Side-chain substitutions in a minibinder against a YCII-related protein

The target is a YCII-related domain-containing protein from Actinomycetota, and the sequence used may represent a single domain of it. The binding site is a largely nonpolar surface of helices and strands, bordered by loops rich in proline and glycine.

Target sequence: MPTYLVTYHGNGAPPATPEAQQQAMEAFGAWVASVGDAMVDPGAPLAASKSVSSSGSSDGPTSGRIAGYTLLRAADLDAAVQLVNNHPFISRGGTLQVSEAISIGA

Starting minibinder, 85 residues: SRAERELDIFAKMVYLFFMLFGAPSKEEREEFRRELREKVREMRERLRGIDDDISEEERRRIRKEIREEIFKFAREFMERMRARQ

Modelled complex:
């Protein structure tokens, strides 16, 4: 089963109240449960970045900041998208990008 | 073990949640990471005696306990963070 790189984009708004925080954490827990064994690597949040090209390096990304990543396994791209459709980062104003990591080995 | 793998997965996801939704300062991030590592160490020690041969029902119970303890830690940390305002 292919591996998919999920990248987190944008700035999710922090929950404004303890109740909203609890709801977000419950939605997050539910999302983790729904992914189950498809979770390859929960990943990590990402700090500041630099862009490097033939003209040198510069601060920041070439396009939109990537706030974090996660690795999932799924049968195909549509299945990977379905795994993240209900991710709480999206309901908080963020965007997830899902990309196949193409194997070059056997 | 499977229980320790579940602990590691959930701890990483809670850290990702904290960073994505909490907007922490550098000091808050470092403190959260340090306290989370200690919580995970404490829980891993409790989980070491559990074999992978346990029943499905007991496995579900342990997974629920892991999630509840890590959620409680994160919630209490964020409440303390707000109280410092």
């Amino acid at each position: 089963m292919p591996t998919y790189l999920v990248t987190y984009h944008g700035n999710g708004a922090p929950p404004a109240t303890p109740e909203a925080q609890q709801q977000a954490m419950e939605a997050f827990g539910a999302w983790v449960a729904s992914v189950g064994d498809a979770m390859v690597d929960p990943g990590a949040p990402l700090a500041a970045s630099k862009s490097v090209s033939s003209s040198g390096s510069s601060d920041g990304p070439t396009s939109g900041r990537i706030a974090g990543y996660t690795l999932l396994r799924a049968a195909d791209l549509d299945a990977a998208v379905q795994l993240v459709n209900n991710h709480p980062f999206i309901s908080r104003g963020g965007t997830l990008q899902v990309s196949e990591a193409i194997s070059i080995g056997a | 073990s499977r229980a320790e793998r579940e602990l590691d997965i959930f701890a990483k996801m809670v850290y990702l949640f904290f960073m994505l939704f909490g907007a922490p300062s550098k000091e808050e991030r470092e403190e959260f990471r340090r306290e989370l590592r200690e919580k995970v160490r404490e829980m891993r020690e409790r989980l070491r005696g559990i074999d992978d041969d346990i029943s499905e029902e007991e496995r579900r119970r342990i997974r629920k306990e892991i999630r509840e303890e890590i959620f409680k830690f994160a919630r209490e940390f964020m409440e303390r963070m707000r109280a410092r305002q």

The starting binder faced the site with its first and third helices. Each candidate introduced one or more substitutions into the best design so far and was compared with it. All structures and effects described here came from computation, and none was measured in an experiment.

1. G22I, in the binder's first helix, made no appreciable difference to the calculation. Gly22 had no stable contact, whereas isoleucine reached target Pro15, and binder Leu16, Phe21 and Met78 picked up packing nearby. The added contacts brought no clear benefit, so the starting design was kept.

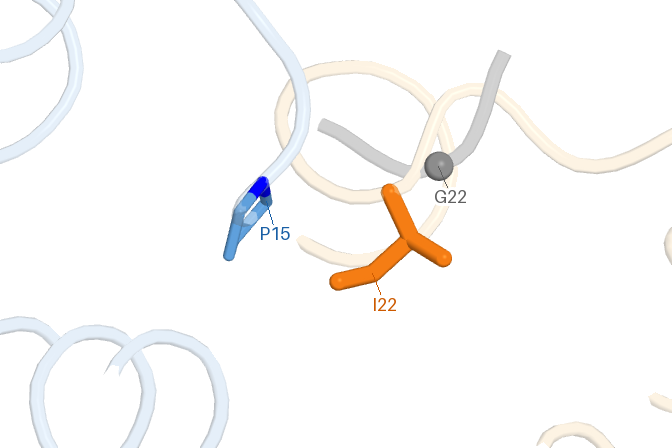
G22I beside target Pro15, with the old side chain in gray, the new one in orange and target residues in blue. These views use one predicted model apiece and draw its polar contacts as dashes; the text goes by what most predictions agree on, which may be fewer bonds.

2. K12W was strongly disfavored by the calculation. Lys12, in the first helix, had formed a salt bridge with target Asp41 and packed against target Pro42. With tryptophan, the binder could not be placed reliably. Losing the charge, adding a bulky ring, or both probably explained the result, and lysine stayed.

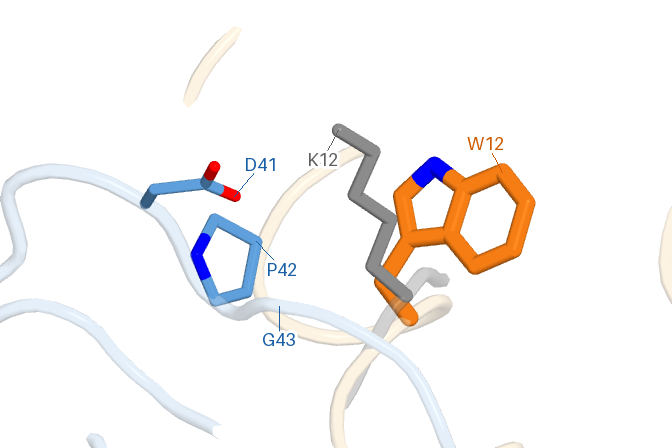
K12W with target Asp41, Pro42 and Gly43.

3. The calculation heavily disfavored F17Q. From the first helix, Phe17 had rested on Ala24, Met25 and Phe28 of a target helix, but the glutamine variant had no dependable binding mode. A polar amide is presumably a poor replacement for a ring on such a nonpolar patch. Phenylalanine was retained.

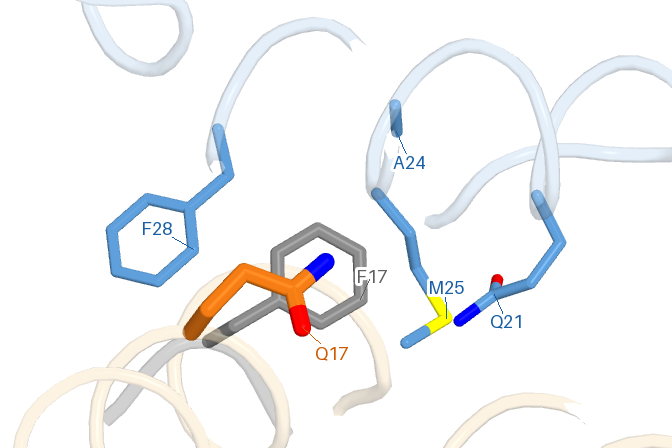
F17Q with target Gln21, Ala24, Met25 and Phe28.

4. F71P and R82K, both in the third helix, were together disfavored and dropped. Proline lost the packing of Phe71 against target Met25 and Gly29, and may also have strained the helix. Lysine only grazed target Pro18 and Gln21, whereas Arg82 had hydrogen-bonded to Gln21. Either loss could have been responsible.

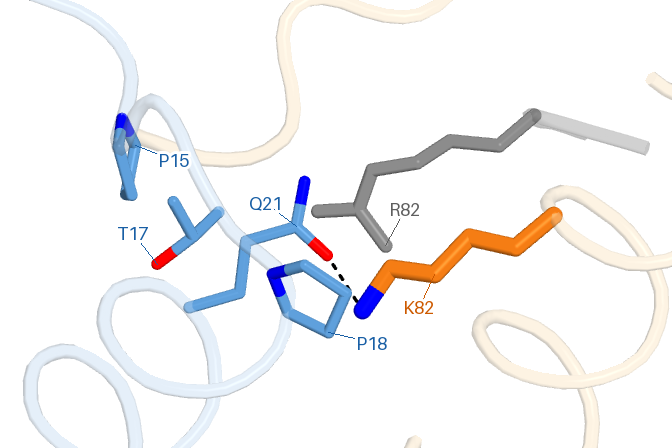
R82K with target Pro15, Thr17, Pro18 and Gln21.

5. R82W was favored by the calculation and became the best design so far. The hydrogen bond to target Gln21 gave way to packing along target Pro15, Ala16, Thr17 and Pro18. Flat aromatic rings sit well against prolines, and this broad contact apparently outweighed the polar one it replaced.

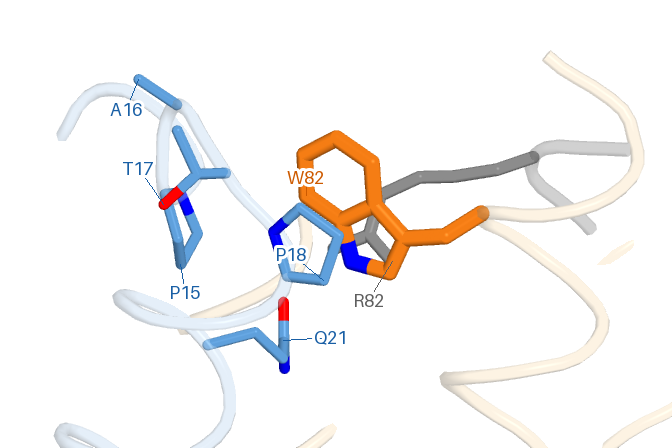
R82W with target Pro15, Ala16, Thr17, Pro18 and Gln21.

6. G22I, now tested alongside Trp82, left the assessment essentially unchanged. Where glycine had lacked a partner, isoleucine packed on target Pro15 and Gln21, but binder Trp82 lost its own contact with Pro15. The two side chains may simply have traded surface, and the candidate was not adopted.

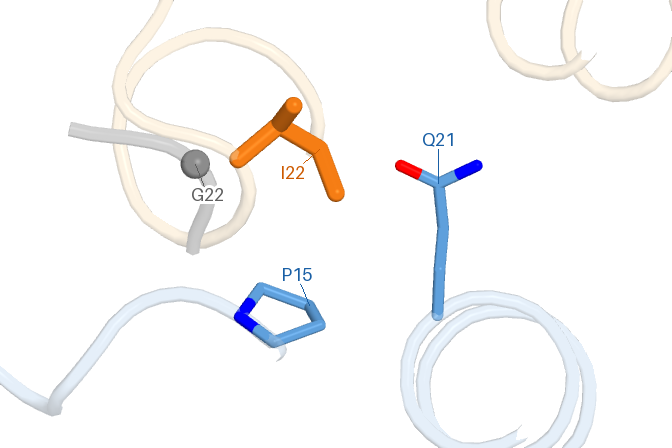
G22I with target Pro15 and Gln21.

7. The calculation was indifferent to R60G. Neither arginine nor glycine at this third-helix position made steady contact with the target, so the interface had little to lose at this stage. Arg60 remained.

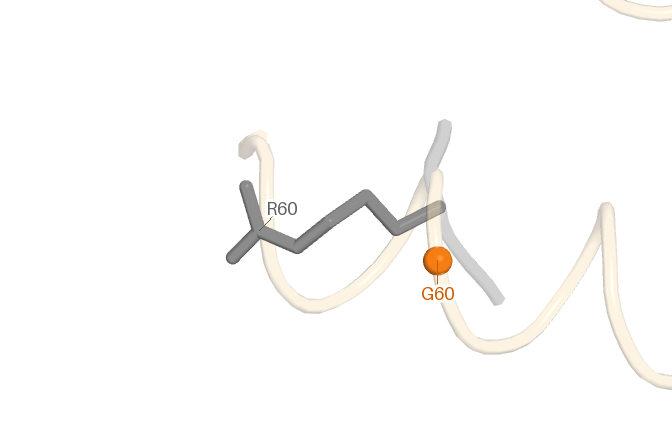
R60G, with no target residue near enough to be drawn.

8. K12Y, F21V and W82Y in combination were strongly disfavored, and all were discarded. The candidate had no reliable placement. It gave up the salt bridge to target Asp41, shrank the first-helix ring that had touched target Ala24, Pro88, Phe89 and Arg92, and reduced the ring lying along target Pro15 to Pro18. The result echoed K12W, but no single substitution could be blamed.

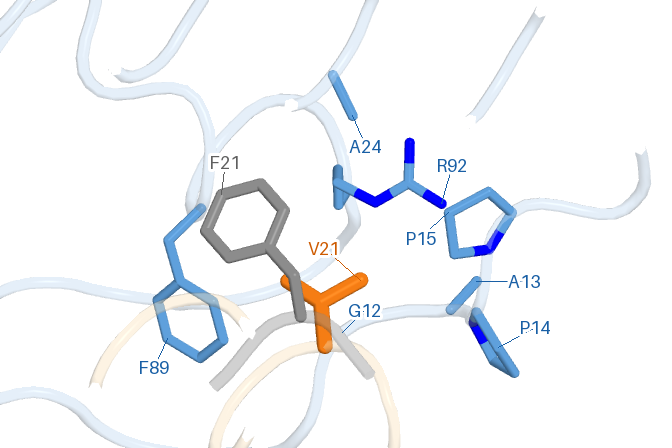
F21V with target Gly12, Ala13, Pro14, Pro15, Ala24, Phe89 and Arg92.

9. A23Q with A74L was neither favored nor disfavored. In the loop after the first helix, where alanine had made no lasting contact, Gln23 hydrogen-bonded to the backbone of target Gly12 and packed on target Pro14. In the third helix, Leu74 pressed on target Met25, which Ala74 had only brushed, and binder Arg75 joined it. However, binder Phe71 lost Met25 and binder Met13 lost target Trp31, perhaps cancelling the gains. Neither substitution was kept.

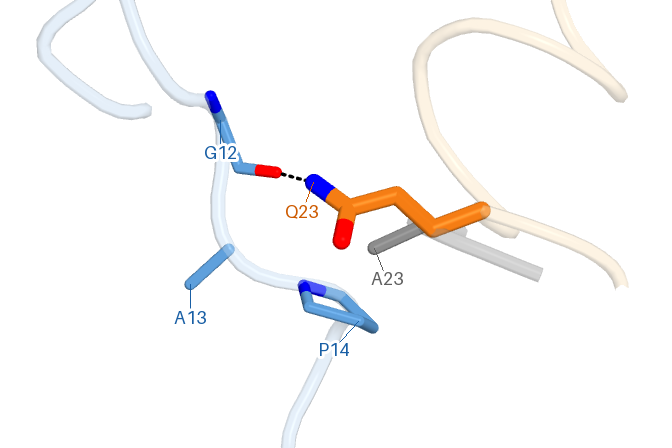
A23Q with target Gly12, Ala13 and Pro14.

10. The calculation favored M19V, G22I and A23Q together, and all were carried forward. Val19, in the first helix, preserved methionine's packing on target Pro45. Ile22 again covered target Pro15 and Gln21, while Gln23 reached target Gly12 and Pro14. Elsewhere, binder Phe21 gained target His87 and binder Arg75 gained target Met25, although Trp82 gave up Pro15. Since G22I alone and A23Q with A74L had been neutral, the benefit may have come from the combination or from valine, which was never tested separately.

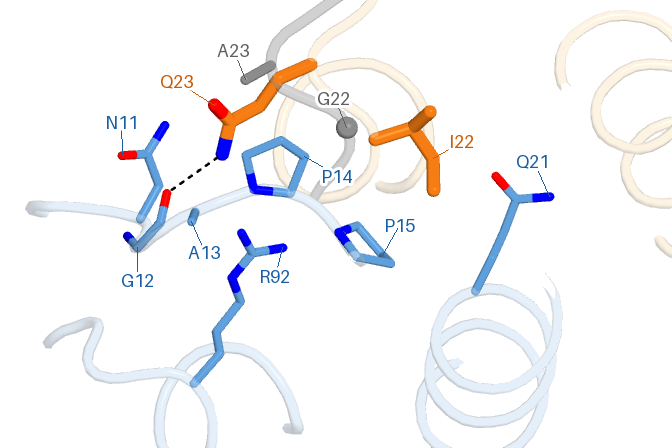
A23Q and G22I with target Asn11, Gly12, Ala13, Pro14, Pro15, Gln21 and Arg92.

11. M13R, F17Q and V19L were sharply disfavored as a group and were not retained. No trustworthy complex emerged. In the first helix, Met13 had lain against target Phe28, Trp31, Val32, Met39 and Pro42, an unpromising environment for a charge. Yet F17Q alone had been enough to unsettle the complex, so little could be concluded about arginine, or about leucine in place of the valine on target Pro45.

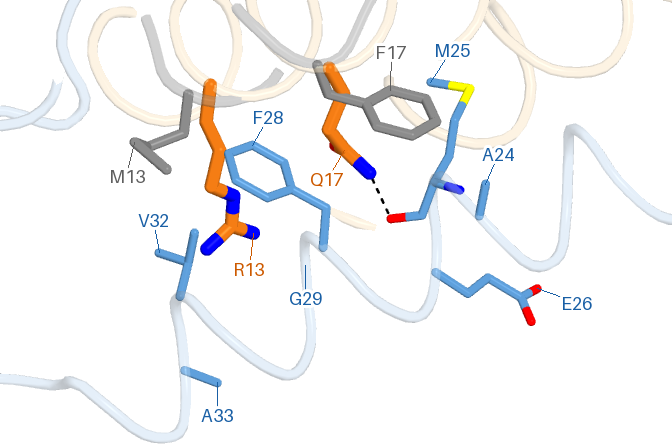
M13R and F17Q with target Ala24, Met25, Glu26, Phe28, Gly29, Val32 and Ala33.

12. Pairing F17L with L20A was strongly disfavored, and the candidate was set aside. Phe17 had covered target Ala24, Met25 and Phe28, while Leu20, a turn further along the helix, had reached target Tyr8, Ala67 and Phe89. With both shortened, the binder's position became uncertain. Staying nonpolar was not sufficient, which suggested that side-chain volume mattered here too.

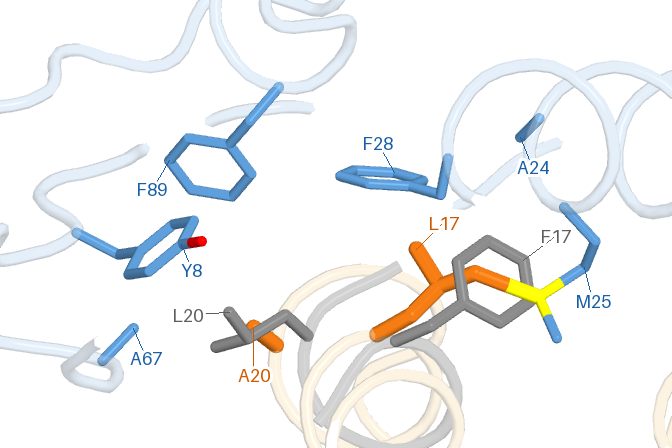
F17L and L20A with target Tyr8, Ala24, Met25, Phe28, Ala67 and Phe89.

13. M13A, F18L and E79R were jointly favored by the calculation, giving a new best design so far. Ala13 kept target Phe28 and Pro42 but lost methionine's contacts with Trp31, Val32 and Met39. Binder position 18 made no steady contact before or after, and position 79, in the third helix, still only skimmed target Gln21. The contacts did not explain the gain, though evidently methionine was dispensable.

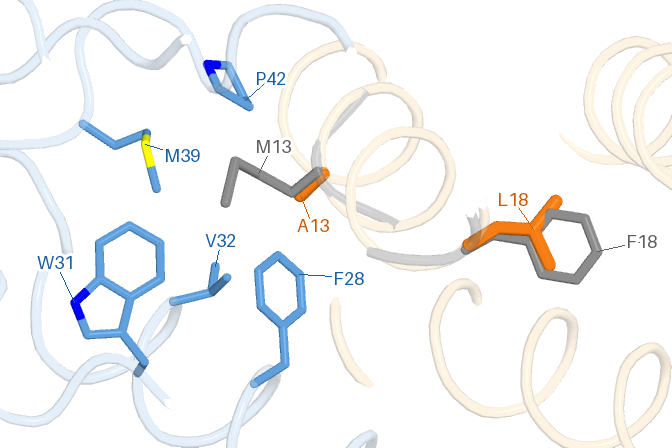
M13A and F18L with target Phe28, Trp31, Val32, Met39 and Pro42.

14. A13S, F71Y and R75L had little net effect on the calculation and were not taken up. Serine only grazed target Phe28, Val32 and Pro42, loosening alanine's packing. Tyr71 kept target Met25 and Gly29 but lost Phe28, while Leu75 added target Gln22 to arginine's contact with Met25. Small gains and losses may have balanced.

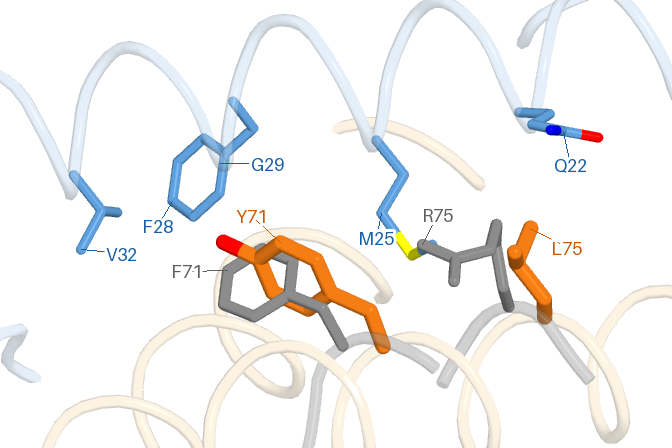
F71Y and R75L with target Gln22, Met25, Phe28, Gly29 and Val32.

15. F10A with A13L was favored, and both entered the best design so far. In the first helix, Ala10 gave up phenylalanine's contact with target Val32, and Leu13 reached that residue while keeping target Phe28 and Pro42. The third helix also engaged: binder Arg60 formed a salt bridge with target Asp37, Arg63 packed on target Gly36, and Arg67 on Val32. Binder Glu6 no longer sat near the like-charged Asp37, and Lys12 lost a contact with target Gly43. Removing the ring may have let the helices settle differently, but neither substitution was isolated.

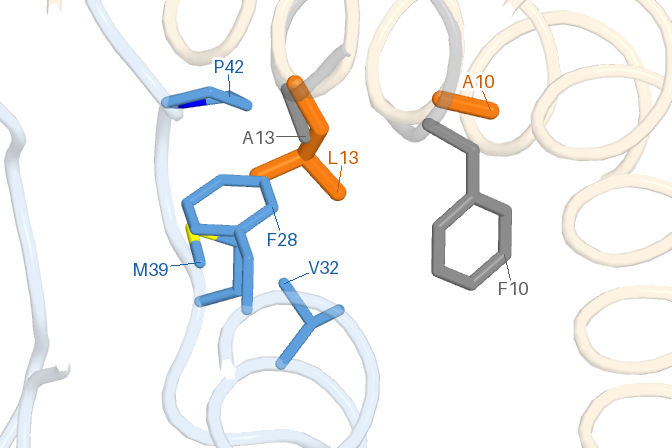
A13L and F10A with target Phe28, Val32, Met39 and Pro42.

16. The calculation strongly disfavored L13F, F21E and R59H, so none was kept. Phe13 extended leucine's packing to target Trp31 and Met39. Glu21 formed a salt bridge with target Arg92, but surrendered phenylalanine's packing on target His87, Pro88, Phe89 and Arg92, along with a backbone hydrogen bond to Arg92. In the third helix, His59 lost arginine's salt bridge to target Asp37, as did binder Arg60, and Arg63 left target Gly36. The new contacts apparently could not offset these losses.

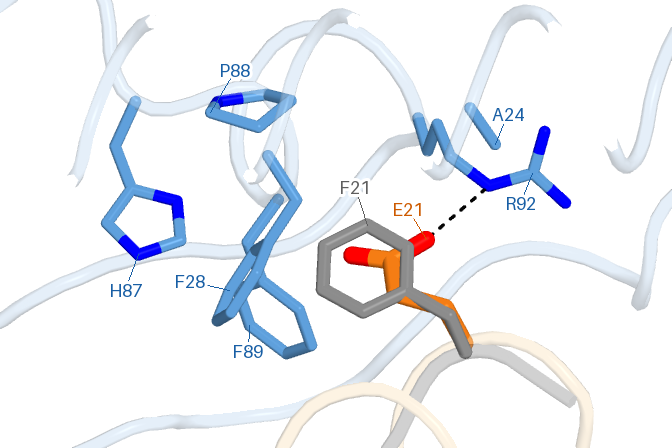
F21E with target Ala24, Phe28, His87, Pro88, Phe89 and Arg92.

17. Y15F came out about level with the best design so far. Both rings packed from the first helix onto target Pro45, suggesting that the hydroxyl contributed little. Tyrosine stayed.

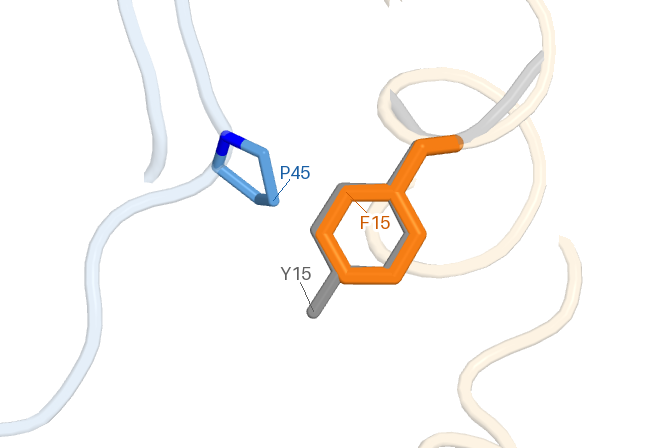
Y15F beside target Pro45.

18. W82Y barely moved the calculation. Tyrosine kept target Pro18 but lost tryptophan's contacts with target Ala16 and Thr17. A ring against that proline may have been the useful feature, though Trp82 was retained.

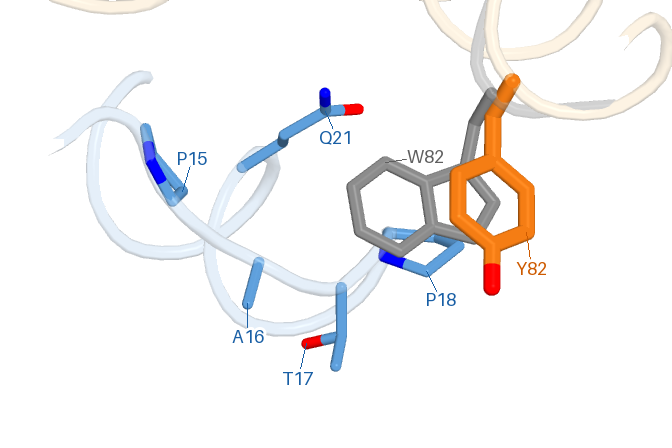
W82Y with target Pro15, Ala16, Thr17, Pro18 and Gln21.

19. F17L combined with R63Y was disfavored by the calculation and was not adopted. Leu17 held target Met25 and Phe28 but lost Ala24. Tyr63 made no stable contact, whereas arginine had packed on target Gly36 and paired with Asp37. Binder Arg59 and Arg60 also lost their salt bridges to Asp37, and Phe71 left target Met25, although Phe21 gained target Phe28. Thinner packing and lost charge pairing could each have contributed.

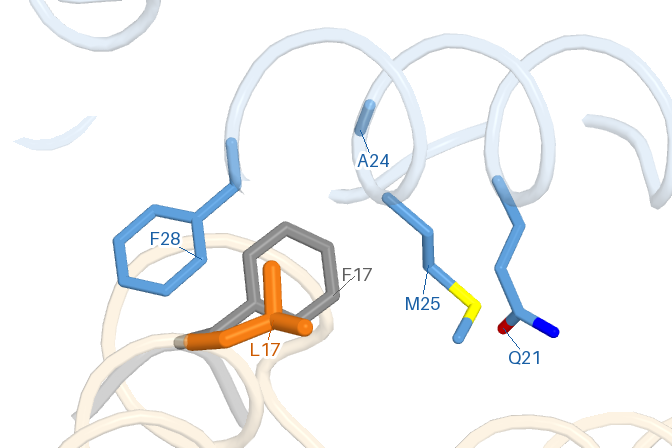
F17L with target Gln21, Ala24, Met25 and Phe28.

The best design overall was candidate 15, which carried F10A, M13L, F18L, M19V, G22I, A23Q, E79R and R82W. The calculation strongly favored it over the start, and its interface was predicted with confidence.

Final sequence: SRAERELDIAAKLVYLFLVLFIQPSKEEREEFRRELREKVREMRERLRGIDDDISEEERRRIRKEIREEIFKFAREFMRRMWARQ

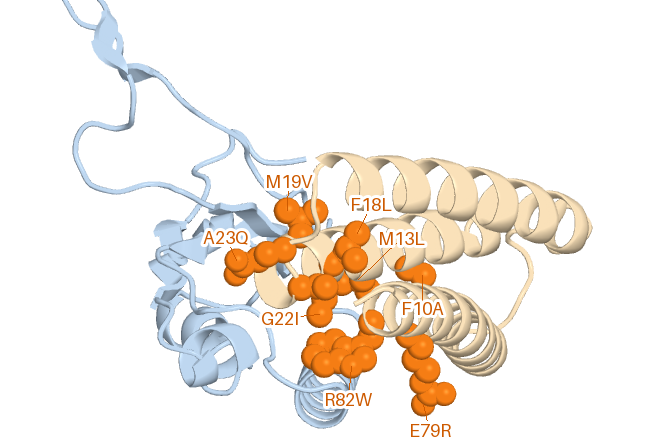
The final complex, with the target in pale blue, the binder in pale orange and side chains that differ from the start as orange spheres.

For this target, the predictions favor a nonpolar first-helix face. Binder Phe17 covers target Ala24, Met25 and Phe28, Leu20 meets target Tyr8 and Ala67, and Phe21 lies against target His87, Pro88, Phe89 and Arg92. Binder position 13 accommodates alanine or leucine near target Phe28 and Pro42, while Ile9, Tyr15, Leu16 and Val19 cover target Pro42 and Pro45. From the third helix, a ring at position 71 packs on target Met25, and tryptophan or tyrosine at 82 suits target Pro18.

Around this core, the favored design places Lys12 opposite target Asp41, arginines at 59, 60 and 63 around target Asp37, and Ile22 and Gln23 along the target's Gly12 to Pro15 loop. The clearest things to avoid are tryptophan at binder position 12 and glutamine at 17, each heavily disfavored alone. Combined substitutions also caution against shrinking positions 17, 20 or 21, putting a charge at 21 or proline at 71, and removing the arginines near target Asp37. Extra contacts alone did not guarantee better predicted binding.